# An antibody Fv against a SpoVG family protein

The target, a SpoVG family protein from the Microgenomates group: MEMRDVKIKVFIKDKGNLIANANVSINTVLFSFVTIKGFQIWKSDRFNERLQEQVNITPPTKQTYGRYTPQVFFEDKNKWFELEQMVYDAFNTERQKGNSKPATEEVNIDDIPDNL

The starting Fv, heavy chain (HC) and light chain (LC): VH: EVQLQESGPSLVKPSQTLSLTCSVTGDSIKYHAYSWIRKFPGNKLEYMGYIYNERNTKYHPSLKSRISITRDTSKNQHYLQLSSVTTEDTATYYCANTNKGYWGEGTLVTVSA VL: DIVLTQSPATLSVTPGDSVSLSCRASQSDDIPVHWYQQKSHESPRLLIKYTSLLQSGIPSRFSGSGSGTDFTLSINSVETEDFGMYFCQQYDKTPYTFGGGTKLEIK

Backbone model:
């Protein structure tokens, strides 16, 4: 699977620990683009050293009785890390559309607990 | 467009503290980690450390006793301090956002009596 | 520490040649490798993240591959603008480390 054949659409969430959703379309040999909906970008209390931010990106999950079970699994962890980076890059692009470069006040408006 | 620029003295005496500033334009440093990397004579690169914020800072183990990386978000700058320098600290110093691949132009610092 | 060994140290080619630059990791944890280009008096330029993820704005003649301890940066049909230094980097395990570099130069 070549990561260049990936299209990502990000939907920013303004409240809570879930800060964005993403739909990931992967160009497959057999079926052309297949879209997997429901990737999640979470505010995290742990620093993600791969992404250099306190975020956690997960594939789609199903909630049953308060538990989240993954609906999608990537068997090659390095391919998952490549996709994770692409989702993060798309998230950053989308997040910056509202911020046209004033560096003021962005930290103070976070309703999510600062786990730093 | 994001730009990073290093500034500070080009000559530092042994035993002194090397202090450098990285000025960032085109993005806010509040949201991303920024790194210091140095290039020794002979083209060897060493990752010195990063700052995400005051609670998430990491240093190369060999430098941990004498390095400090800090930031001032109101000036959109981050800083390197390296204490007790020797001639072995002579290098070109870069600041960077390595995840996005943004690097400054680098500044040569010579440590000489 | 993970040592990244790049070979060859210098690679002399004619524009139009296709080349491969090697980066070997001292440990077999199958960590991803990132590739940078640095031309004389310029800042490093990120080419590839995570072994094979070509960065935006980088020509498609650049590609990366590898797994385990062996990683390769490939340039199909080298152009005159491609001459310079190439570094690999790992950003998975501290301390983060760079390879010693490969100089790509005109024959």
């Amino acid at each position: 699977m070549e990561m260049r054949d990936v299209k990502i659409k990000v939907f920013i969430k303004d409240k809570g620990n879930l800060i964005a959703n993403a739909n990931v379309s992967i160009n497959t040999v057999l079926f052309s683009f297949v879209t997997i909906k429901g990737f999640q970008i979470w505010k995290s209390d742990r620093f993600n050293e791969r992404l250099q931010e306190q975020v956690n990106i997960t594939p789609p999950t199903k909630q049953t009785y308060g538990r989240y079970t993954p609906q999608v699994f990537f068997e090659d962890k390095n391919k998952w890390f490549e996709l994770e980076q692409m989702v993060y890059d798309a998230f950053n692009t989308e997040r910056q559309k509202g911020n046209s470069k004033p560096a003021t006040e962005e930290v103070n408006i976070d309703d999510i607990p600062d786990n730093l | 467009e994001v730009q990073l620029q290093e500034s500070g003295p080009s000559l530092v005496k042994p035993s002194q503290t090397l202090s450098l500033t990285c000025s960032v334009t085109g993005d806010s440093i509040k949201y991303h980690a920024y790194s210091w990397i140095r290039k020794f004579p002979g083209n060897k690169l060493e990752y010195m450390g990063y700052i995400y914020n005051e609670r998430n800072t990491k240093y190369h183990p060999s430098l941990k006793s004498r390095i400090s990386i800090t930031r001032d978000t109101s000036k959109n700058q981050h800083y390197l301090q390296l204490s007790s320098v020797t001639t072995e600290d002579t290098a070109t110093y870069y600041c960077a956002n390595t995840n996005k691949g943004y690097w400054g132009e680098g500044t040569l610092v010579t440590v000489s009596a | 520490d993970i040592v990244l060994t790049q070979s060859p140290a210098t690679l002399s080619v004619t524009p139009g040649d296709s080349v491969s630059l090697s980066c070997r990791a001292s440990q077999s944890d199958d960590i991803p490798v990132h590739w940078y280009q640095q031309k004389s008096h310029e800042s490093p330029r990120l080419l590839i993240k995570y072994t094979s993820l070509l960065q935006s704005g980088i020509p498609s003649r650049f590609s990366g591959s590898g797994s385990g301890t062996d990683f390769t940066l490939s340039i199909n049909s080298v152009e005159t603008e491609d001459f310079g230094m190439y570094f690999c980097q790992q950003y998975d395990k501290t301390p983060y480390t760079f390879g010693g570099g490969t100089k790509l130069e005109i024959k």

The site combines a target loop (F47 and E49 to Q54) with helical residues between K77 and N99. Numbering runs sequentially along each chain, and residues without an HC or LC tag are the target's. Every structure and binding effect here is a computed estimate, not a measurement. Each round alters the best design so far, called the template.

## The target loop and its edges

LC Y50 hydrogen-bonds to Q85 and the R50 backbone and packs against F81, while LC Y91 grazes the loop. Would LC Y50→L with LC Y91→R be a step backward?

No, a predicted step forward, and this becomes the template. The leucine lies against F81, E82 and Q85, and the arginine now bonds to the R50 backbone. That trade may help, though neither swap is isolated here.

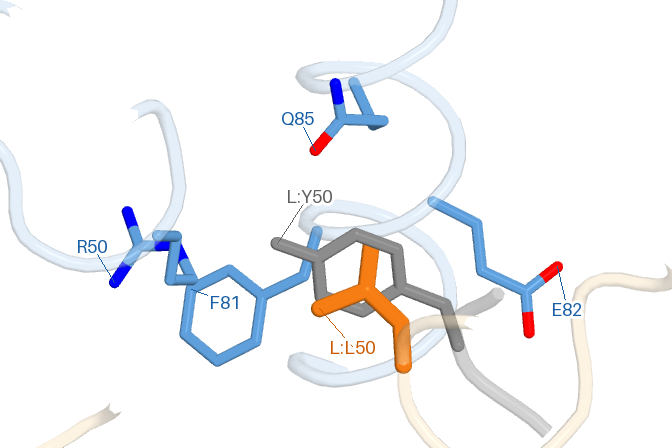
LC Y50→L beside R50, F81, E82 and Q85, with the old side chain gray, the new one orange and target residues blue. Only one of the repeated predictions is pictured each time, with dashes for its possible hydrogen bonds; the text follows the consensus of the predictions, so the two can differ.

HC A33 touches F47 and pairs backbones with Q52. HC Y52 rests on F47, E53 and Q54, bonding to the Q54 backbone. What do HC A33→S and HC Y52→K do to affinity?

Predicted affinity falls sharply, and no reliable pose emerges. Both swaps put more polar groups beside F47, which probably prefers nonpolar company.

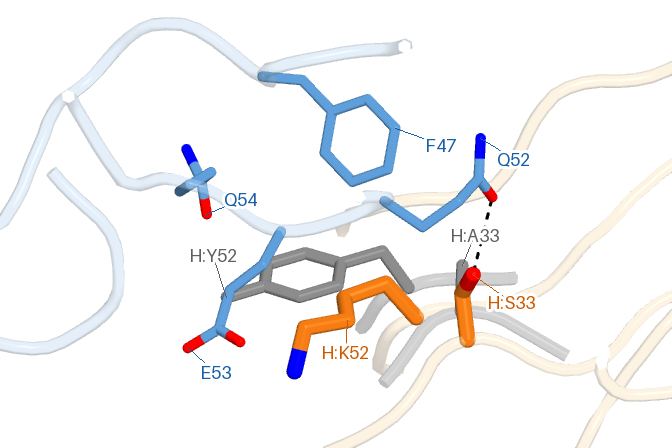
HC A33→S and HC Y52→K near F47, Q52, E53 and Q54.

Is binding impaired when HC Y52→K, removing the same loop contacts, comes with LC D29→G, at a residue that only brushes K77?

Yes, severely in the prediction, again without a convincing pose. The shared lysine is the likelier culprit, as it cannot mimic a flat ring.

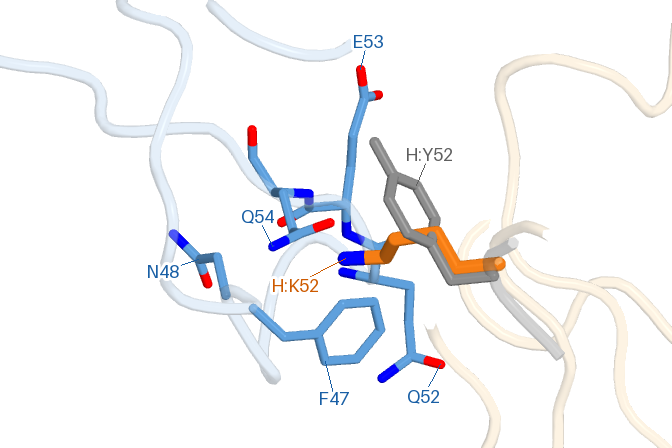
HC Y52→K laid onto the template's pose, near F47, Q52, E53 and Q54.

HC N99 packs against L51 and Q52 and bonds to Q85 and the R50 backbone, which LC R91 also holds. Would HC N99→V with LC R91→Y set the binder back?

No, the model has it standing still, and the template stays. Valine touches Q52 and tyrosine leans on R50. New packing may offset the lost hydrogen bonds.

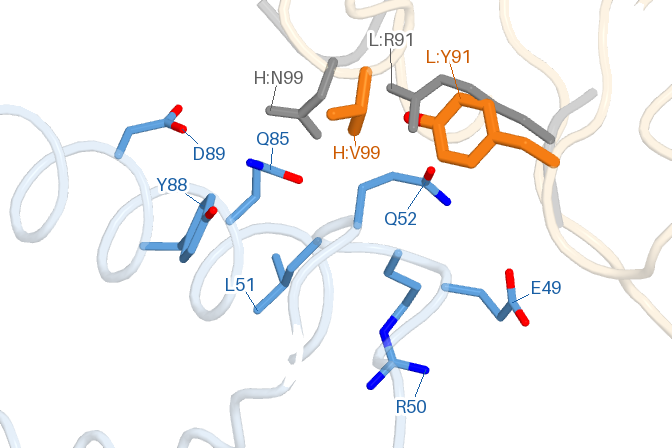
HC N99→V and LC R91→Y near R50, L51, Q52 and Q85.

HC Y31 rests on R95, and LC D30 forms a salt bridge with K77. How do HC Y31→F and LC D30→Q affect affinity?

There is no discernible predicted effect. Both new residues barely reach the target, and HC H32 loses its bonds to Y88 and Q96, so these contacts seem dispensable in this template.

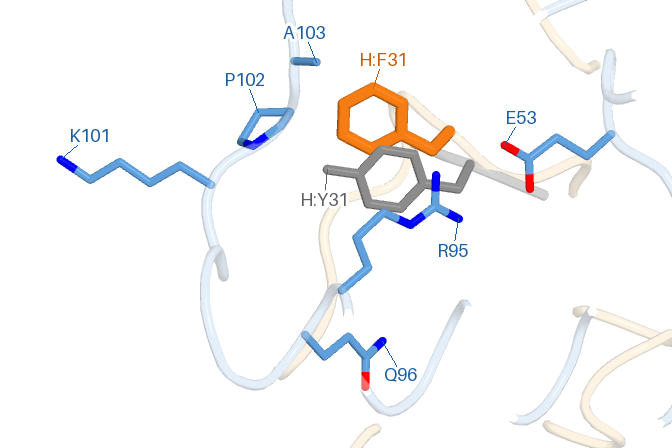
HC Y31→F near E53, R95 and Q96.

LC R91 bonds to the R50 backbone, and LC Y96 to E49 and Q52. Is binding impaired by LC R91→H with LC Y96→N?

Yes, modelled binding is weaker, and the pose is uncertain. The shorter side chains may fall short of the loop.

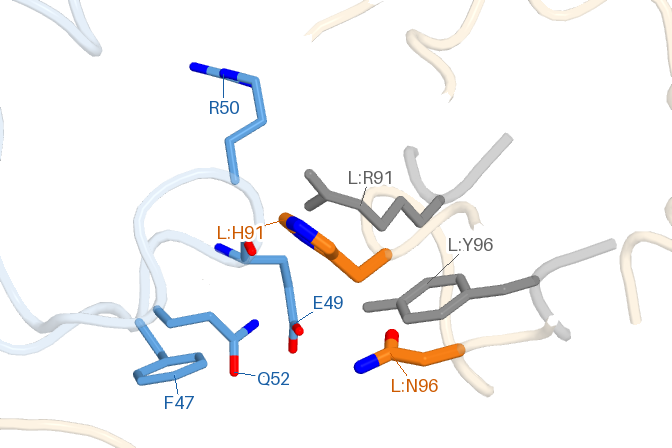
LC R91→H and LC Y96→N near E49, R50 and Q52.

## The helical face

LC L53 packs against Q85. Would LC L53→D be a step backward?

Yes, predicted binding worsens greatly, with no settled pose. Aspartate gives up nonpolar packing and brings negative charge near E82, probably causing repulsion.

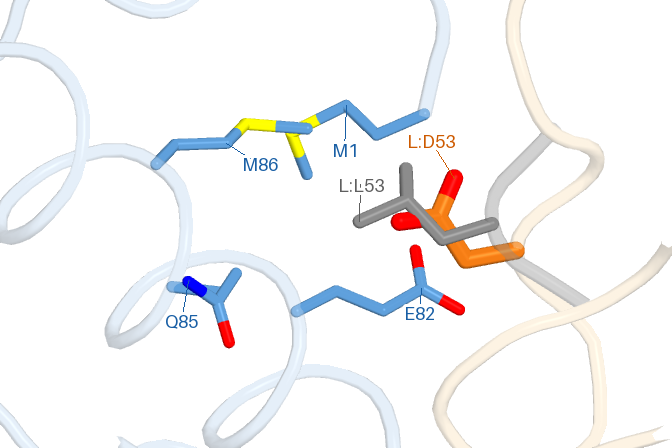
LC L53→D near E82, Q85 and M86.

What happens to affinity if HC N99→V, at the bridge between the loop and Q85, accompanies LC L53→D, at the leucine touching Q85?

Computed affinity drops steeply, and the pose is unresolved. The aspartate did as much alone, so little can be learned about valine.

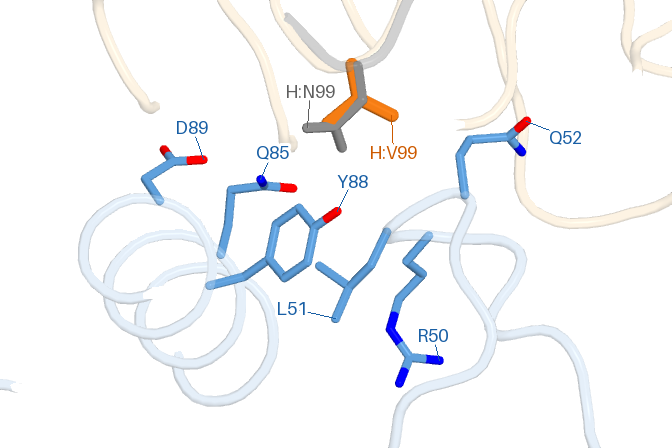
HC N99→V near R50, L51, Q52 and Q85.

Is binding impaired by HC N99→P, which replaces the amide linking R50 to Q85?

Yes, heavily, by prediction, leaving no dependable pose. Since valine was tolerated in round 4, lost side-chain bonds seem insufficient as a reason. Proline may also distort CDR-H3.

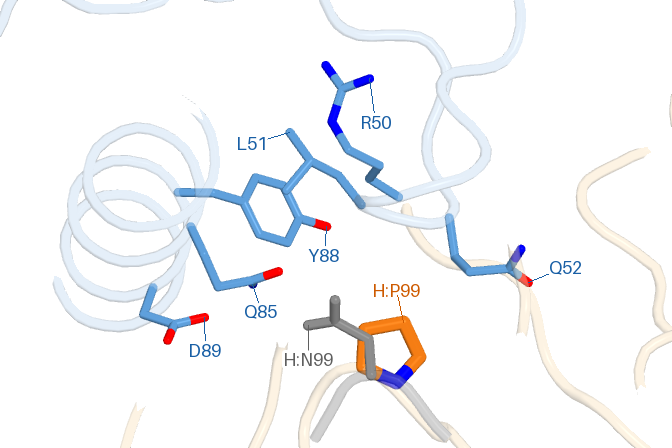
HC N99→P near R50, L51, Q52 and Q85.

Would HC Y31→F alone, at the ring resting on R95, be a step backward?

No, the prediction hardly moves, and the template stays. Phenylalanine still packs against R95, suggesting the hydroxyl adds little at this stage.

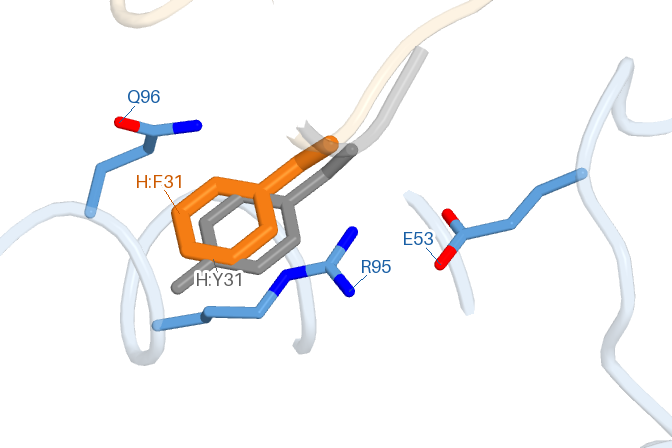
HC Y31→F near E53, R95 and Q96.

HC N99 and LC L53 both contact Q85. What effect do HC N99→D and LC L53→E have on affinity?

Expected affinity decreases greatly, with no credible pose. Two new acids face a surface carrying E82 and D89, so repulsion is plausible, though the blame cannot be divided.

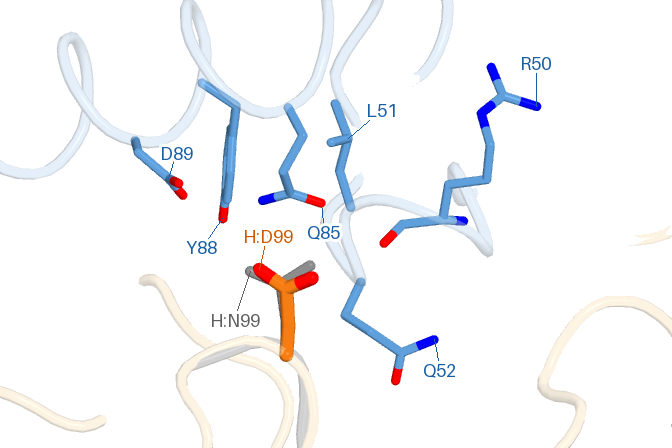
HC N99→D laid onto the template's pose, near R50, Q85 and D89.

## Across loop and helix

LC R91 bonds to the R50 backbone. Is binding impaired by LC R91→Y alone?

Not at all; predicted binding is enhanced, and this becomes the template. The restored tyrosine packs against R50 and Q52, apparently outweighing lost interactions, including LC K49's salt bridge with D89. This points to LC L50 as the useful swap in round 1, and suggests HC V99 cancelled a gain in round 4.

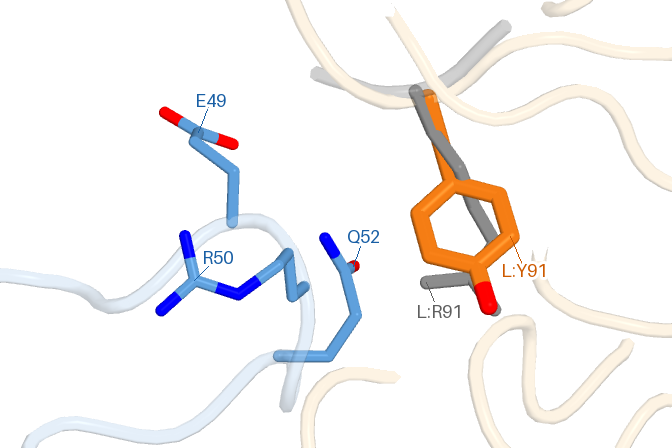
LC R91→Y near E49, R50 and Q52.

The framework residue LC K49 packs against Q85. Would LC K49→L be a step backward?

Yes, a large predicted one, with no trustworthy pose. That one contact hardly explains it, but positive charge near D89 may matter even without a salt bridge.

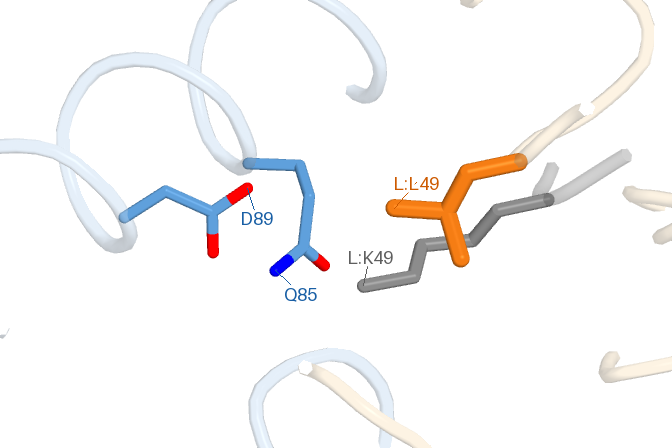
LC K49→L near Q85 and D89.

HC Y52 bonds to the Q54 backbone and lies against F47, while LC Y96 bonds to E49 and Q52. How do HC Y52→W and LC Y96→I change affinity?

Modelled affinity plunges, and the pose is unclear. Both hydroxyls disappear, and tryptophan may crowd the loop. Either swap could be responsible.

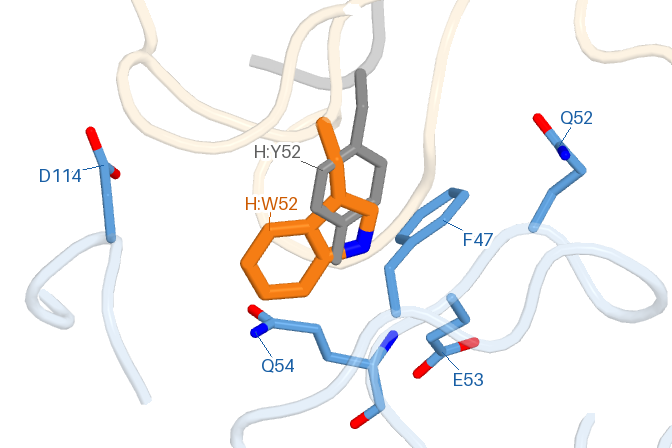
HC Y52→W near F47, Q52, E53 and Q54.

HC Y50 packs against F47, and HC K100 grazes N92. Is binding impaired by HC Y50→I with HC K100→T?

Yes, badly, according to the model. Isoleucine only skims Q52, threonine makes no lasting contact, and HC A33 and HC Y52 lose their bonds to the loop backbone. Uncovering F47 may loosen the whole grip.

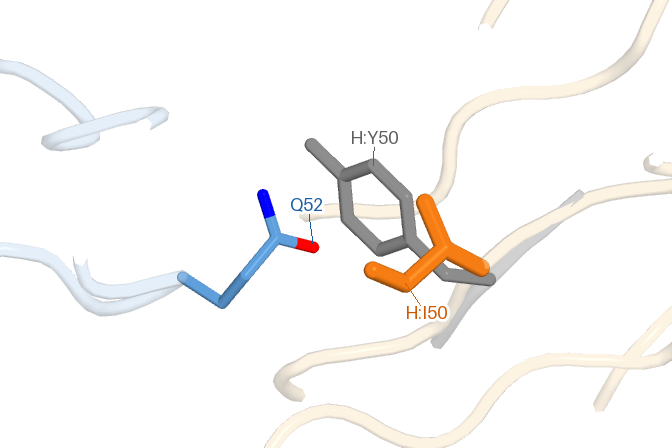
HC Y50→I near Q52, with the template laid onto the new pose.

HC Y31 rests on R95, and LC K49 on Q85. Would HC Y31→V with LC K49→I be a step backward?

Yes, predicted binding is much worse, with no firm pose. Replacing the lysine with a nonpolar residue, as in round 13, could be enough, so valine's role is unknown.

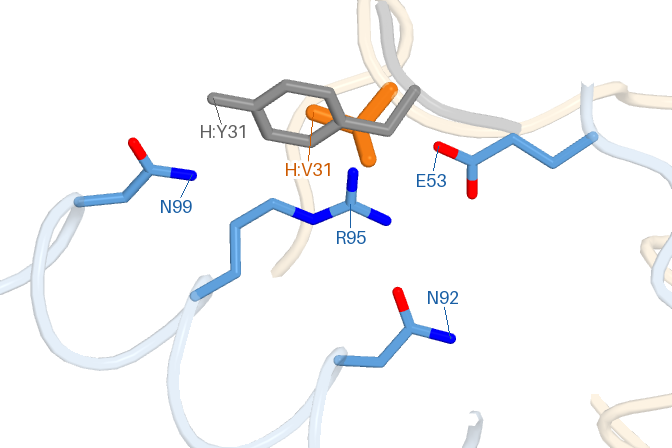
HC Y31→V laid onto the template's pose, near E53, N92, R95 and N99.

## Around Y88 and E49

HC H32 bonds to Y88, and HC Y50 packs against F47. What do HC H32→Q and HC Y50→R do to affinity?

Predicted affinity increases, and both enter the template. Glutamine keeps the Y88 bond, packs against that ring and adds a bond to the L51 backbone. Arginine still covers F47, unlike isoleucine, and forms a salt bridge with E49. Either or both may supply the gain.

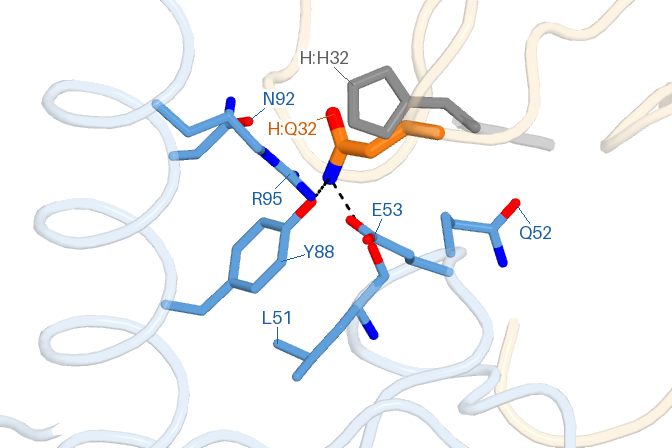
HC H32→Q near L51, Q52, Y88 and N92.

HC Y31 now touches R95 and Q96 and bonds to the target's N99, while LC Y96 bonds to E49 and Q52. Is binding impaired by HC Y31→E with LC Y96→W?

Yes, strongly in the prediction. Glutamate sits near the like-charged E53, tryptophan packs against E49 without the hydrogen bonds, and HC Q32 loses L51 and Y88. A few new contacts elsewhere apparently cannot compensate.

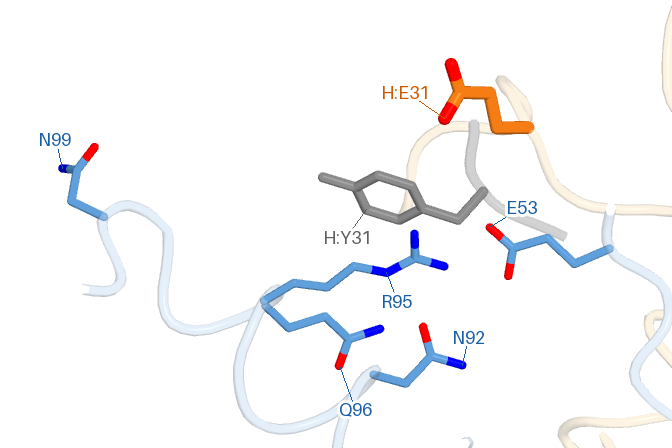
HC Y31→E near E53, R95, Q96 and N99.

## What the target wants

The best design comes from round 17 and carries HC H32→Q, HC Y50→R and LC Y50→L. It is predicted to bind far better than the start, with moderate confidence in the interface.

Its sequence: VH: EVQLQESGPSLVKPSQTLSLTCSVTGDSIKYQAYSWIRKFPGNKLEYMGRIYNERNTKYHPSLKSRISITRDTSKNQHYLQLSSVTTEDTATYYCANTNKGYWGEGTLVTVSA VL: DIVLTQSPATLSVTPGDSVSLSCRASQSDDIPVHWYQQKSHESPRLLIKLTSLLQSGIPSRFSGSGSGTDFTLSINSVETEDFGMYFCQQYDKTPYTFGGGTKLEIK

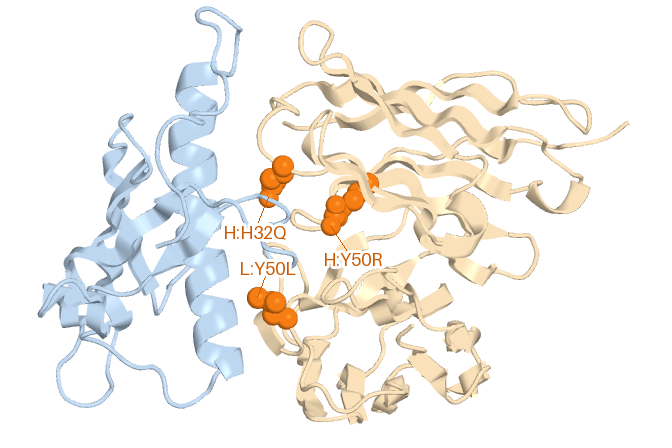
The final complex, target pale blue and binder pale orange, with side chains that differ from the start as orange spheres.

At the loop, the predictions favor tyrosines at HC 52, LC 91 and LC 96, alanine at HC 33, and an arginine at HC 50 that covers F47 and pairs with E49. They favor amides at HC 32 and HC 99, tying the loop backbone to Y88 and Q85. Along the helix, they favor leucines at LC 50 and LC 53, lysine at LC 49, and an aromatic ring at HC 31. Much of this rests on paired swaps.

The clearest things to avoid, each tested alone, are aspartate at LC 53, proline at HC 99 and leucine at LC 49. More broadly, the predictions disfavor new acids facing E53, E82 or D89.